Student: The target is bacterial 2-amino-4-hydroxy-6-hydroxymethyldihydropteridine diphosphokinase.

Target sequence: MAKAFLSIGTNLGERLENLNDALSGLAASDKIKITNVSSVYETDAVGYEDQAAFLNIAVEIETDFPPVDLLDFCLALELELGRVRLFKWGPRLIDIDVLLYDDVKIDTEKLKIPHPYMKERAFVLIPLIEISPEKSNLVDNPAILEEQGVRKIKNQVNW

Starting minibinder: MELTEEDAPAVAELEGADEEGLRAFLEEYKAYAKISINQGLRDRFDDEELTRDLSRFIEKIDRGEIRTKEEAKAFLRAHKAFAVSSEEVRRSR

A model of the two together, with the target as the first chain:
């Protein structure tokens, strides 16, 4: 089994239930074992202000999926949990990103591991470091951790 | 990109709409476009063309420049953000 880290986010609908449904969906696979889940973190929307704040968690898993198959599973789960199909890029109820997969480095059109933007996003880094403190070595610019308004709101998702 | 009934549920929804249906459609789709833009702003790898198309859509609605079903359909057909590939439609079933 490989060790992987996911970022899960939502800013639409019943946000805590969306996180719970995503964790349940991951756990339903025989090829995935959830080994750790972060606290729930909140950040305000950027752009249009009449939007719900984002909730984010980090998830550690053990998996028998190869990296591309893990990505495909996560994408399929996003679609199952809900997406507006009225146009190609409609809003998602849930967003699942593959951050890390063992020490693998992949840089293809379909999949980039480590995730290319994780180092710029406090809403990714803060939950990740909570469940894997050694990942603090990924922080190139510590200022973003305090500048991006990430706040802990709940210690545990009930899934 | 050219939309078809198989690939463009949004266009099909408009075909059945009256004047109130058009207004409701535009308000609903504007709200979803705003959410998609905010989700894309958090993802720097998001498609810049998508964000531009959604922003133009919101702008035209706010300015009252989309007044008829034909104008709405023309806008949807002209912009890639609103296209659905045949492969995605088949997988979505």
């Amino acid at each position: 089994m490989a060790k992987a880290f996911l970022s899960i986010g939502t800013n639409l609908g019943e946000r805590l239930e969306n996180l719970n449904d995503a964790l349940s969906g991951l756990a339903a696979s025989d090829k995935i074992k959830i080994t750790n889940v972060s606290s729930v973190y909140e950040t305000d929307a950027v752009g249009y202000e009449d939007q719900a704040a984002f909730l984010n968690i980090a998830v550690e898993i053990e998996t028998d999926f190869p990296p591309v198959d893990l990505l495909d599973f996560c994408l399929a789960l996003e679609l199952e949990l809900g997406r507006v199909r009225l146009f190609k890029w409609g809003p998602r109820l849930i967003d699942i990103d593959v951050l890390l997969y063992d020490d693998v480095k992949i840089d293809t059109e379909k999949l980039k591991i480590p995730h290319p933007y994780m180092k710029e996003r406090a809403f990714v880094l803060i939950p990740l470091i909570e469940i894997s403190p050694e990942k603090s070595n990924l922080v190139d610019n510590p200022a973003i951790l305090e500048e991006q308004g990430v706040r802990k709101i709940k210690n545990q998702v009930n899934w | 990109m050219e939309l078809t009934e198989e690939d463009a549920p949004a266009v099909a929804e408009l075909e059945g709409a009256d004047e109130e249906g058009l207004r409701a459609f535009l308000e609903e789709y504007k709200a979803y476009a705003k959410i998609s833009i905010n989700q894309g702003l958090r993802d720097r790898f998001d498609d810049e063309e998508l964000t531009r198309d959604l922003s133009r859509f919101i702008e035209k609605i706010d300015r009252g420049e989309i007044r008829t079903k034909e104008e709405a359909k023309a806008f949807l057909r002209a912009h890639k953000a609103f296209a659905v590939s045949s492969e995605e439609v088949r997988r979505s079933r």

All structures and binding outcomes here are computed predictions, not measurements.

The binder's Tyr32 rests against target Val84, Phe87 and Pro91. Would you expect Tyr32Val to loosen its hold?

Tutor: No, the predicted hold is about the same, so Tyr32 stays. In a shifted pose, valine meets target Leu86, Phe87 and Pro91, perhaps preserving enough hydrophobic contact.

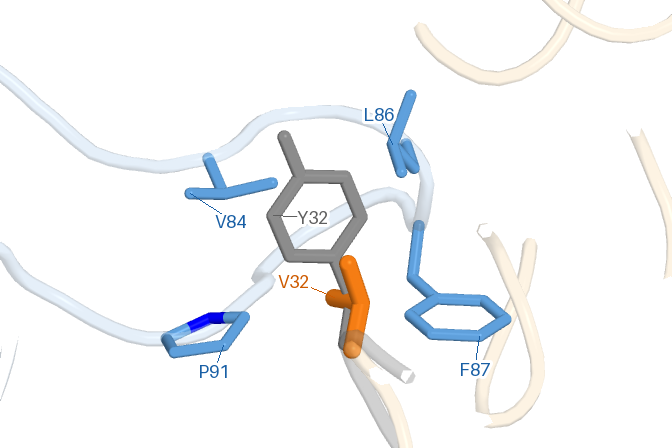
Tyr32Val, with the old side chain gray, the new one orange, and target Val84, Leu86, Phe87 and Pro91 blue. Here and below, any dashes link polar atoms that lie close in one sampled model; some don't hold up in repeat predictions, and the text doesn't count them.

Student: Binder Ala31 has no steady target contact. Does Ala31Tyr compromise binding?

Tutor: No, it's a predicted improvement and becomes the running best. Tyrosine only grazes target Leu12 and Gln51, while binder Asp43 gains a backbone hydrogen bond to target Arg121, so the benefit may be partly indirect.

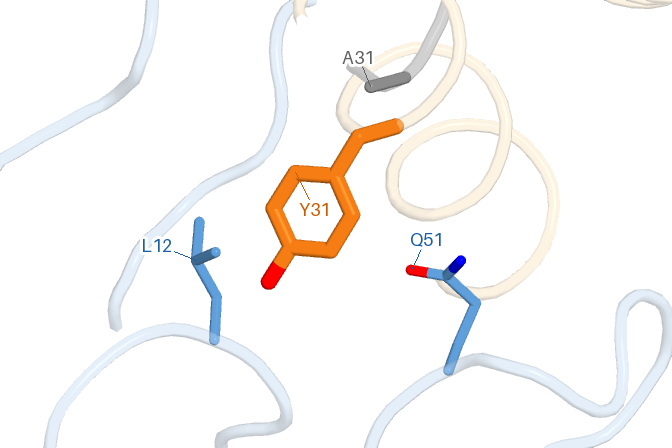
Ala31Tyr beside target Leu12 and Gln51.

Student: Binder Arg42 lies against target Phe54 and Phe123 and hydrogen-bonds to Asn56 and Arg121; binder Ile58 touches target Tyr48. Suppose Arg42Val+Ile58Phe is introduced. What happens?

Tutor: Binding probably weakens greatly, and both edits are dropped. No reliable pose emerges, so neither can be blamed individually.

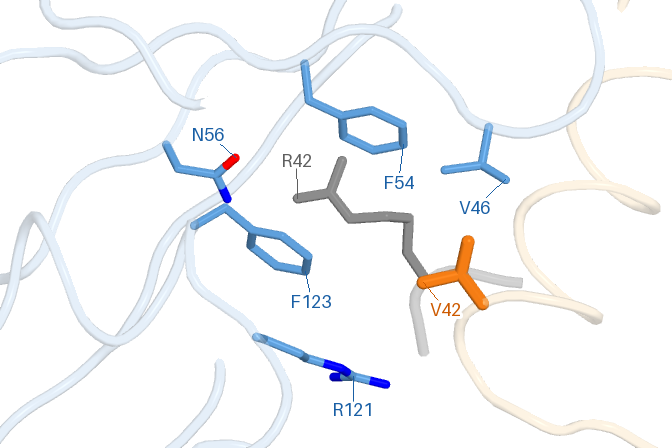
Arg42Val with target Val46, Phe54, Asn56, Arg121 and Phe123.

Student: Binder Ile37 touches target Tyr48, and binder Arg44 meets target Tyr117 and Glu120. Is Ile37Lys+Arg44Pro expected to enhance or reduce affinity?

Tutor: It's expected to reduce it sharply, so neither stays. The binder's placement becomes uncertain. Charge at a hydrophobic contact or proline constraining the loop could be responsible.

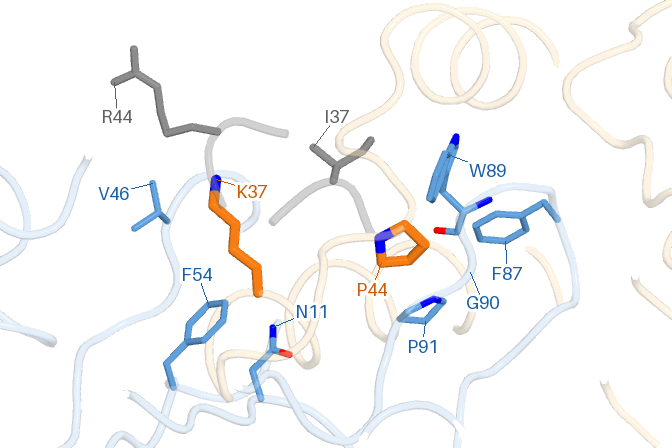
Ile37Lys+Arg44Pro laid onto the earlier pose, with target residues including Val46, Phe54 and Trp89.

Student: Binder Tyr32 now contacts target Leu12, Val84, Leu86, Phe87 and Pro91. Would you expect Tyr32Leu to loosen the hold?

Tutor: Yes, the modelled hold loosens, so tyrosine remains. Leucine keeps only target Leu86 and Pro91. Reduced coverage may matter, but valine's tolerance in the starting design argues against needing the ring itself.

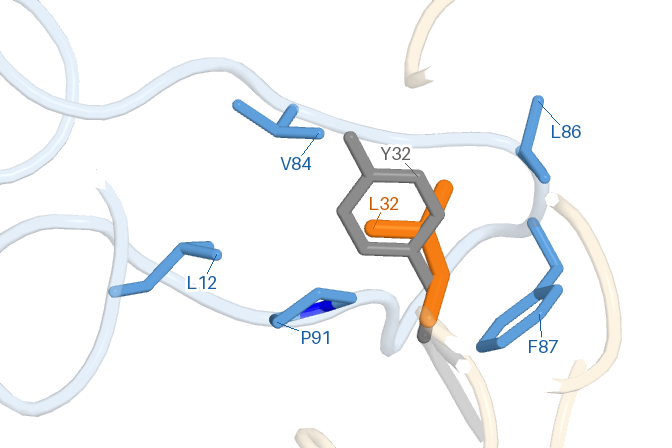
Tyr32Leu with target Leu12, Val84, Leu86, Phe87 and Pro91.

Student: Binder Asn38 hydrogen-bonds to the target backbone at Val46 and Tyr48; binder Arg93 has no steady partner. Does Asn38Ser+Arg93Gly compromise binding?

Tutor: Yes, in the prediction, and the pair is discarded. Serine keeps the bond to target Val46 and touches Phe54 but loses Tyr48; glycine contacts nothing, and the pose shifts. Serine may be too short to bridge both sites, though its effect isn't isolated.

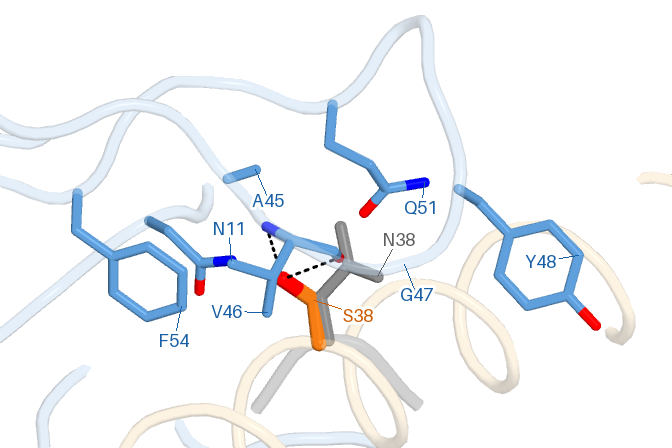
Asn38Ser with target Val46, Gly47, Tyr48 and Phe54.

Student: Binder Leu41 touches target Val46, while binder Val89, in helix 4, makes no lasting contact. What would Leu41Ile+Val89Tyr do?

Tutor: Binding would likely improve, and both carry forward. Isoleucine retains target Val46, and tyrosine reaches target Leu86. That added packing plausibly helps, but either edit could contribute.

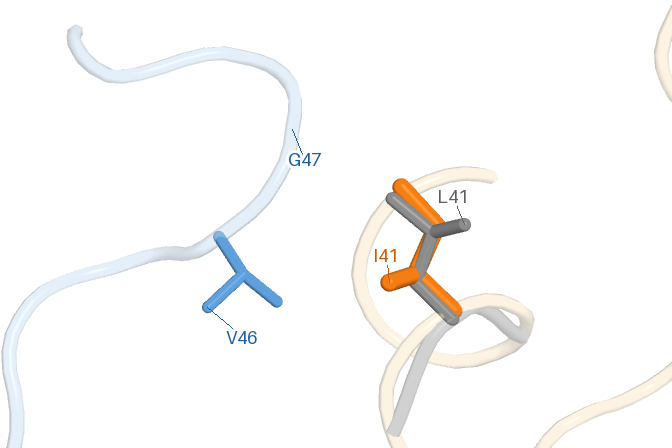
Leu41Ile beside target Val46 and Gly47.

Student: Binder Arg42 hydrogen-bonds to target Thr43, Asn56 and Arg121 and lies against Phe54 and Phe123. Should Arg42Asn enhance or reduce affinity?

Tutor: A reduction is expected, so arginine stays. Asparagine holds no steady contact, probably lacking the length to cross those aromatic rings and reach the polar partners.

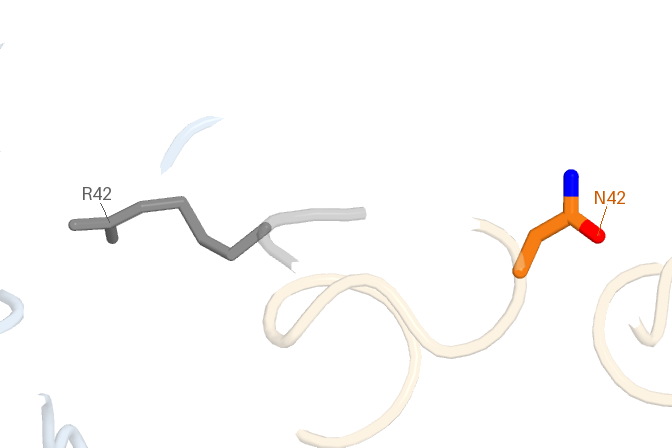
Arg42Asn, with the old binder laid onto the new pose.

Student: Binder His79, in helix 4, has no consistent target partner. Would you expect His79Trp to loosen the hold?

Tutor: No, it's predicted to tighten it, giving a new running best. Tryptophan settles against target Phe87 and Trp89, where a broad ring plausibly suits the aromatic surface. The pose also shifts, bringing binder Ala10 to target Phe87 as binder Tyr32 leaves it.

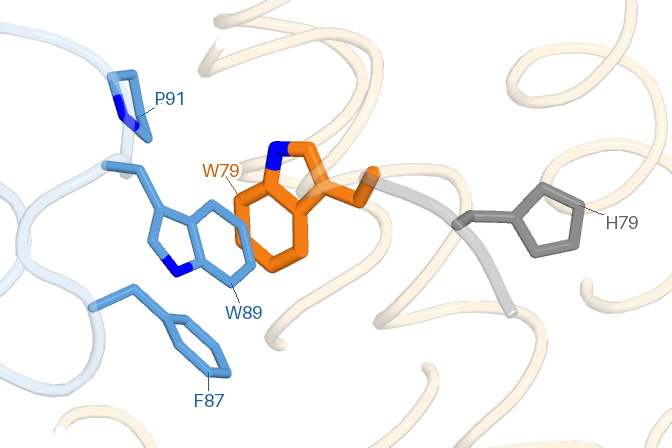
His79Trp with target Phe87, Trp89 and Pro91, the old binder laid onto the new pose.

Student: Binder Glu87 forms salt bridges with target Arg83 and Arg92. Does Glu87Arg compromise binding relative to the running best?

Tutor: No, it roughly matches it in the prediction, and isn't kept. Arginine hydrogen-bonds to the target backbone at Lys88 and Gly90 and lies along Trp89 and Arg92, perhaps offsetting the lost bridges.

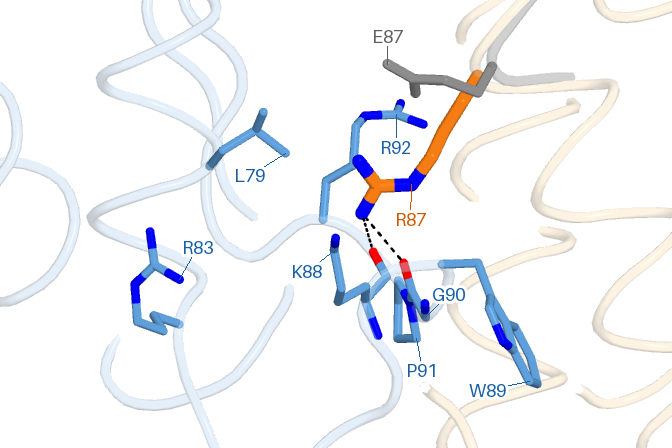
Glu87Arg with target Arg83, Lys88, Trp89, Gly90 and Arg92.

Student: Binder Arg91 touches target Leu75, and binder Arg93 hydrogen-bonds to target His115; each sits near a target arginine. Suppose this step introduces Arg91Glu+Arg93Leu?

Tutor: Probably little changes, so both arginines remain. Glutamate brushes target Lys110, and leucine meets target Pro116 and Tyr117. New packing and reduced repulsion may balance the lost contacts.

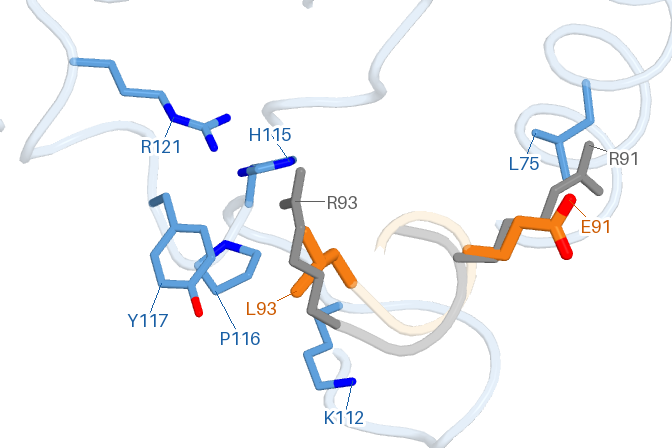
Arg91Glu+Arg93Leu with target Leu75, His115, Pro116 and Tyr117.

Student: Binder Arg44 touches target Tyr117 and pairs with Glu120, close to positively charged Arg121. Is Arg44Lys affinity-enhancing or affinity-reducing?

Tutor: It's expected to be neither, and isn't adopted. Lysine only skims target Glu120 and Arg121, suggesting the salt bridge brings little net benefit.

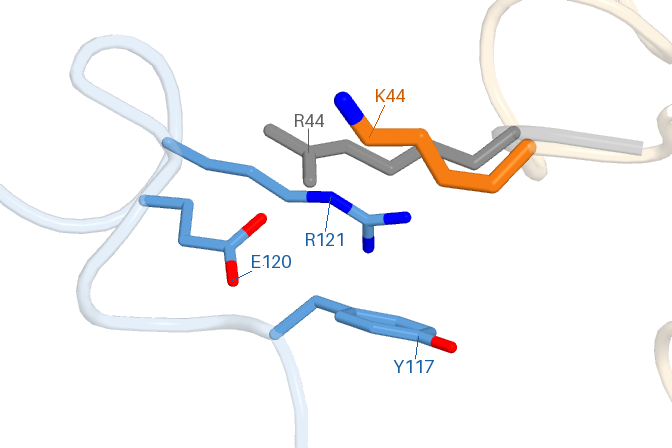
Arg44Lys near target Tyr117, Glu120 and Arg121.

Student: Binder Asp7, in helix 1, hydrogen-bonds to target Trp89. Would Asp7Ala loosen the hold?

Tutor: No, the computed hold is essentially unchanged, and aspartate stays. Alanine rests on the same tryptophan, possibly trading polar contact for nonpolar.

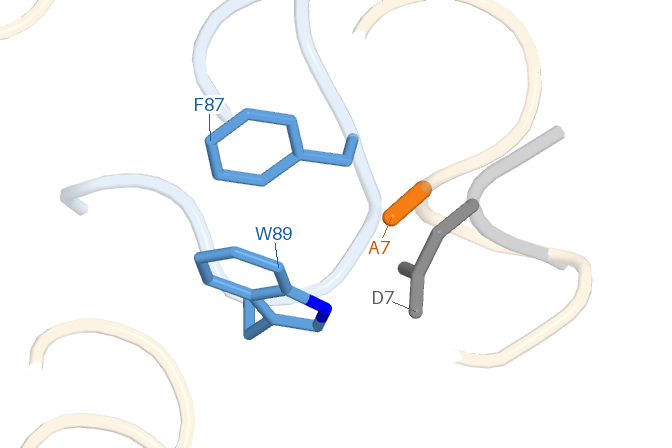
Asp7Ala beside target Phe87 and Trp89.

Student: Binder Ile58 touches target Tyr48, and binder Trp79 meets target Phe87 and Trp89. Does Ile58Val+Trp79Tyr compromise binding?

Tutor: No, predicted binding is comparable, leaving the running best in place. Both replacements keep those partners, probably because each conserves the original chemistry.

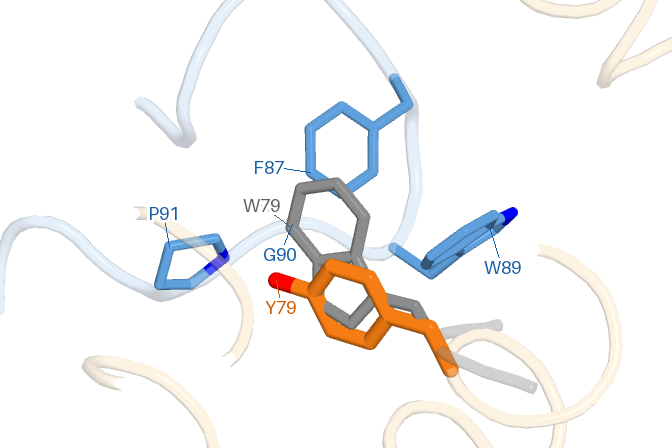
Trp79Tyr with target Phe87, Trp89, Gly90 and Pro91.

Student: Binder Ala10 touches target Phe87, and binder Arg44 still pairs with target Glu120. What would happen with Ala10Leu+Arg44Gly?

Tutor: Binding would likely improve, so both are kept. Leucine spans target Phe87 and Trp89, while glycine gives up the salt bridge and just grazes target Arg121. Fuller packing, relieved repulsion or a freer loop might help; this step can't separate them.

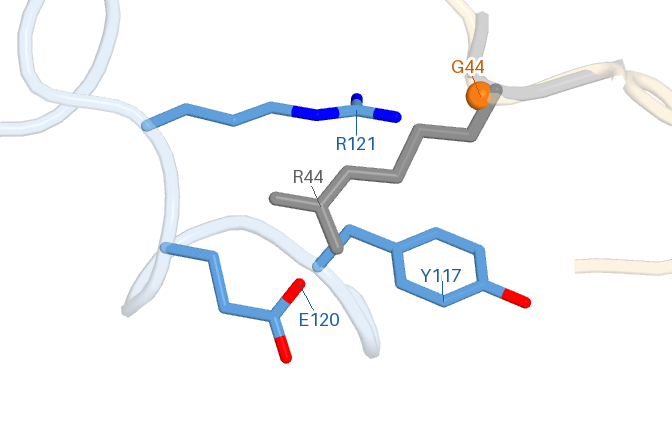
Arg44Gly near target Tyr117, Glu120 and Arg121.

Student: Binder Gln39 touches target Pro91 and hydrogen-bonds to Asn11 and the Arg92 backbone. Is Gln39Phe expected to enhance or reduce affinity?

Tutor: A large reduction is expected, so glutamine remains. Phenylalanine contacts target Phe54, Pro91 and Arg92 but cannot make those hydrogen bonds, and packing apparently doesn't compensate.

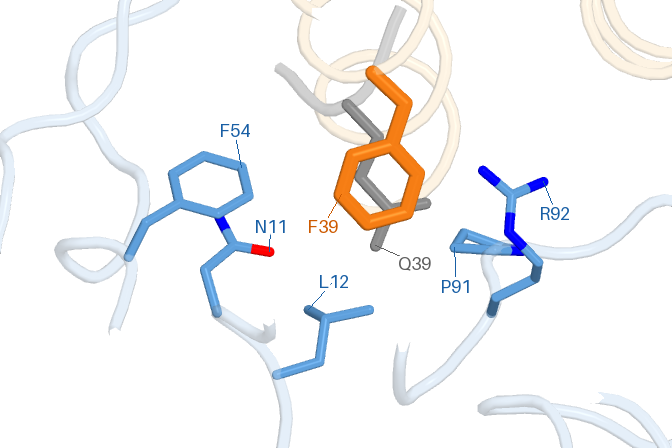
Gln39Phe with target Asn11, Phe54, Pro91 and Arg92.

Student: Binder Tyr29 leans on target Phe87; binder Phe57 has no steady target contact. Would you expect Tyr29Met+Phe57Gln to loosen the hold?

Tutor: No, the predicted hold is similar, and neither is adopted. Methionine brushes target Arg85 and Phe87, and glutamine finds no partner, suggesting this tyrosine contact is dispensable.

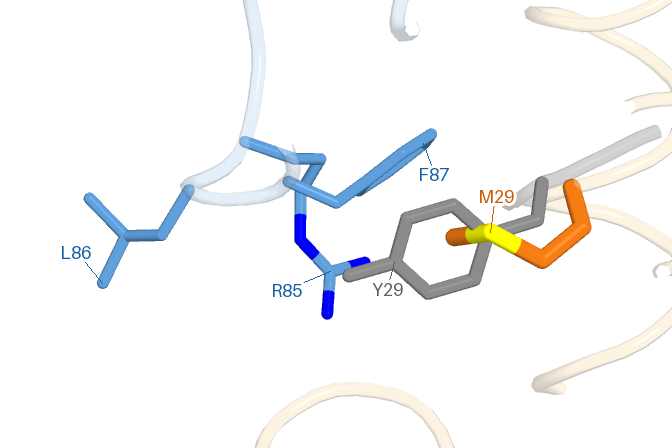
Tyr29Met beside target Arg85, Leu86 and Phe87.

Student: Binder Ile35 sits against target Leu12, Gln51 and Pro91. Does Ile35Thr compromise binding?

Tutor: No, it's a predicted improvement and carries forward. Threonine retains target Leu12 and Pro91 while hydrogen-bonding to Gln51 through both side chain and backbone. Its methyl and hydroxyl groups seem to suit this partly polar spot.

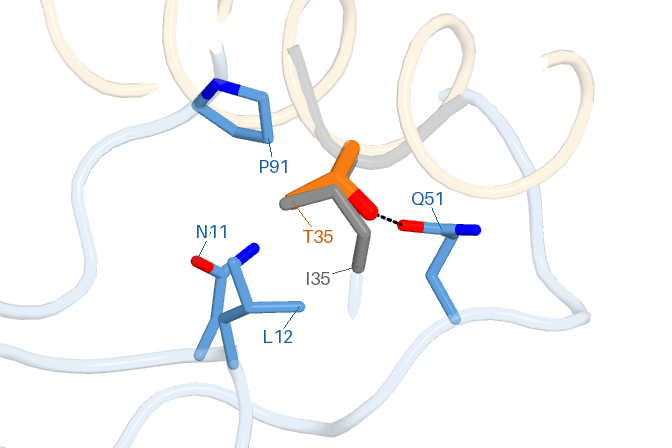
Ile35Thr with target Asn11, Leu12, Gln51 and Pro91.

Student: Which design is best overall?

Tutor: The one carrying Ala10Leu+Ala31Tyr+Ile35Thr+Leu41Ile+Arg44Gly+His79Trp+Val89Tyr, predicted to bind far better than the start.

Its sequence: MELTEEDAPLVAELEGADEEGLRAFLEEYKYYAKTSINQGIRDGFDDEELTRDLSRFIEKIDRGEIRTKEEAKAFLRAWKAFAVSSEEYRRSR

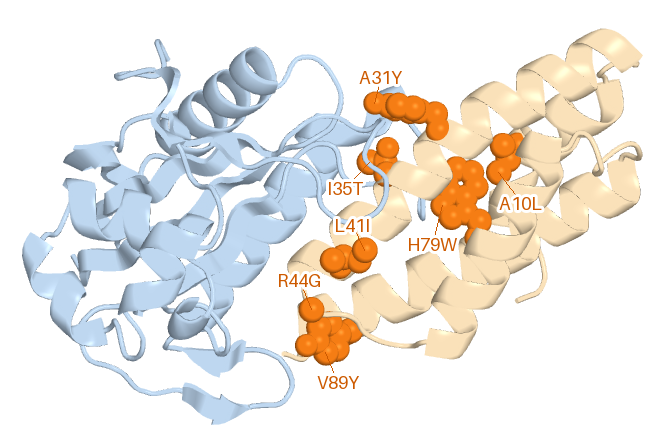
The final complex, with the target pale blue, the binder pale orange and side chains that differ from the start as orange spheres.

Student: What does this target want from a binder?

Tutor: The predictions favor well-placed polar groups along binder helix 2: Thr35 for target Gln51, Gln39 for target Asn11 and Arg92, a long Arg42 for target Asn56, Phe54 and Phe123, and probably Asn38 for the target backbone. They also favor covering target Phe87 and Trp89 with an aromatic residue at binder position 79, perhaps helped by leucine at 10. Binder positions 7, 29, 87 and 91 appear more forgiving.

They argue against shortening binder Arg42, or placing phenylalanine at 39 or leucine at 32. Lysine at 37, serine at 38, proline at 44 and phenylalanine at 58 also look risky, though that evidence comes only from paired edits.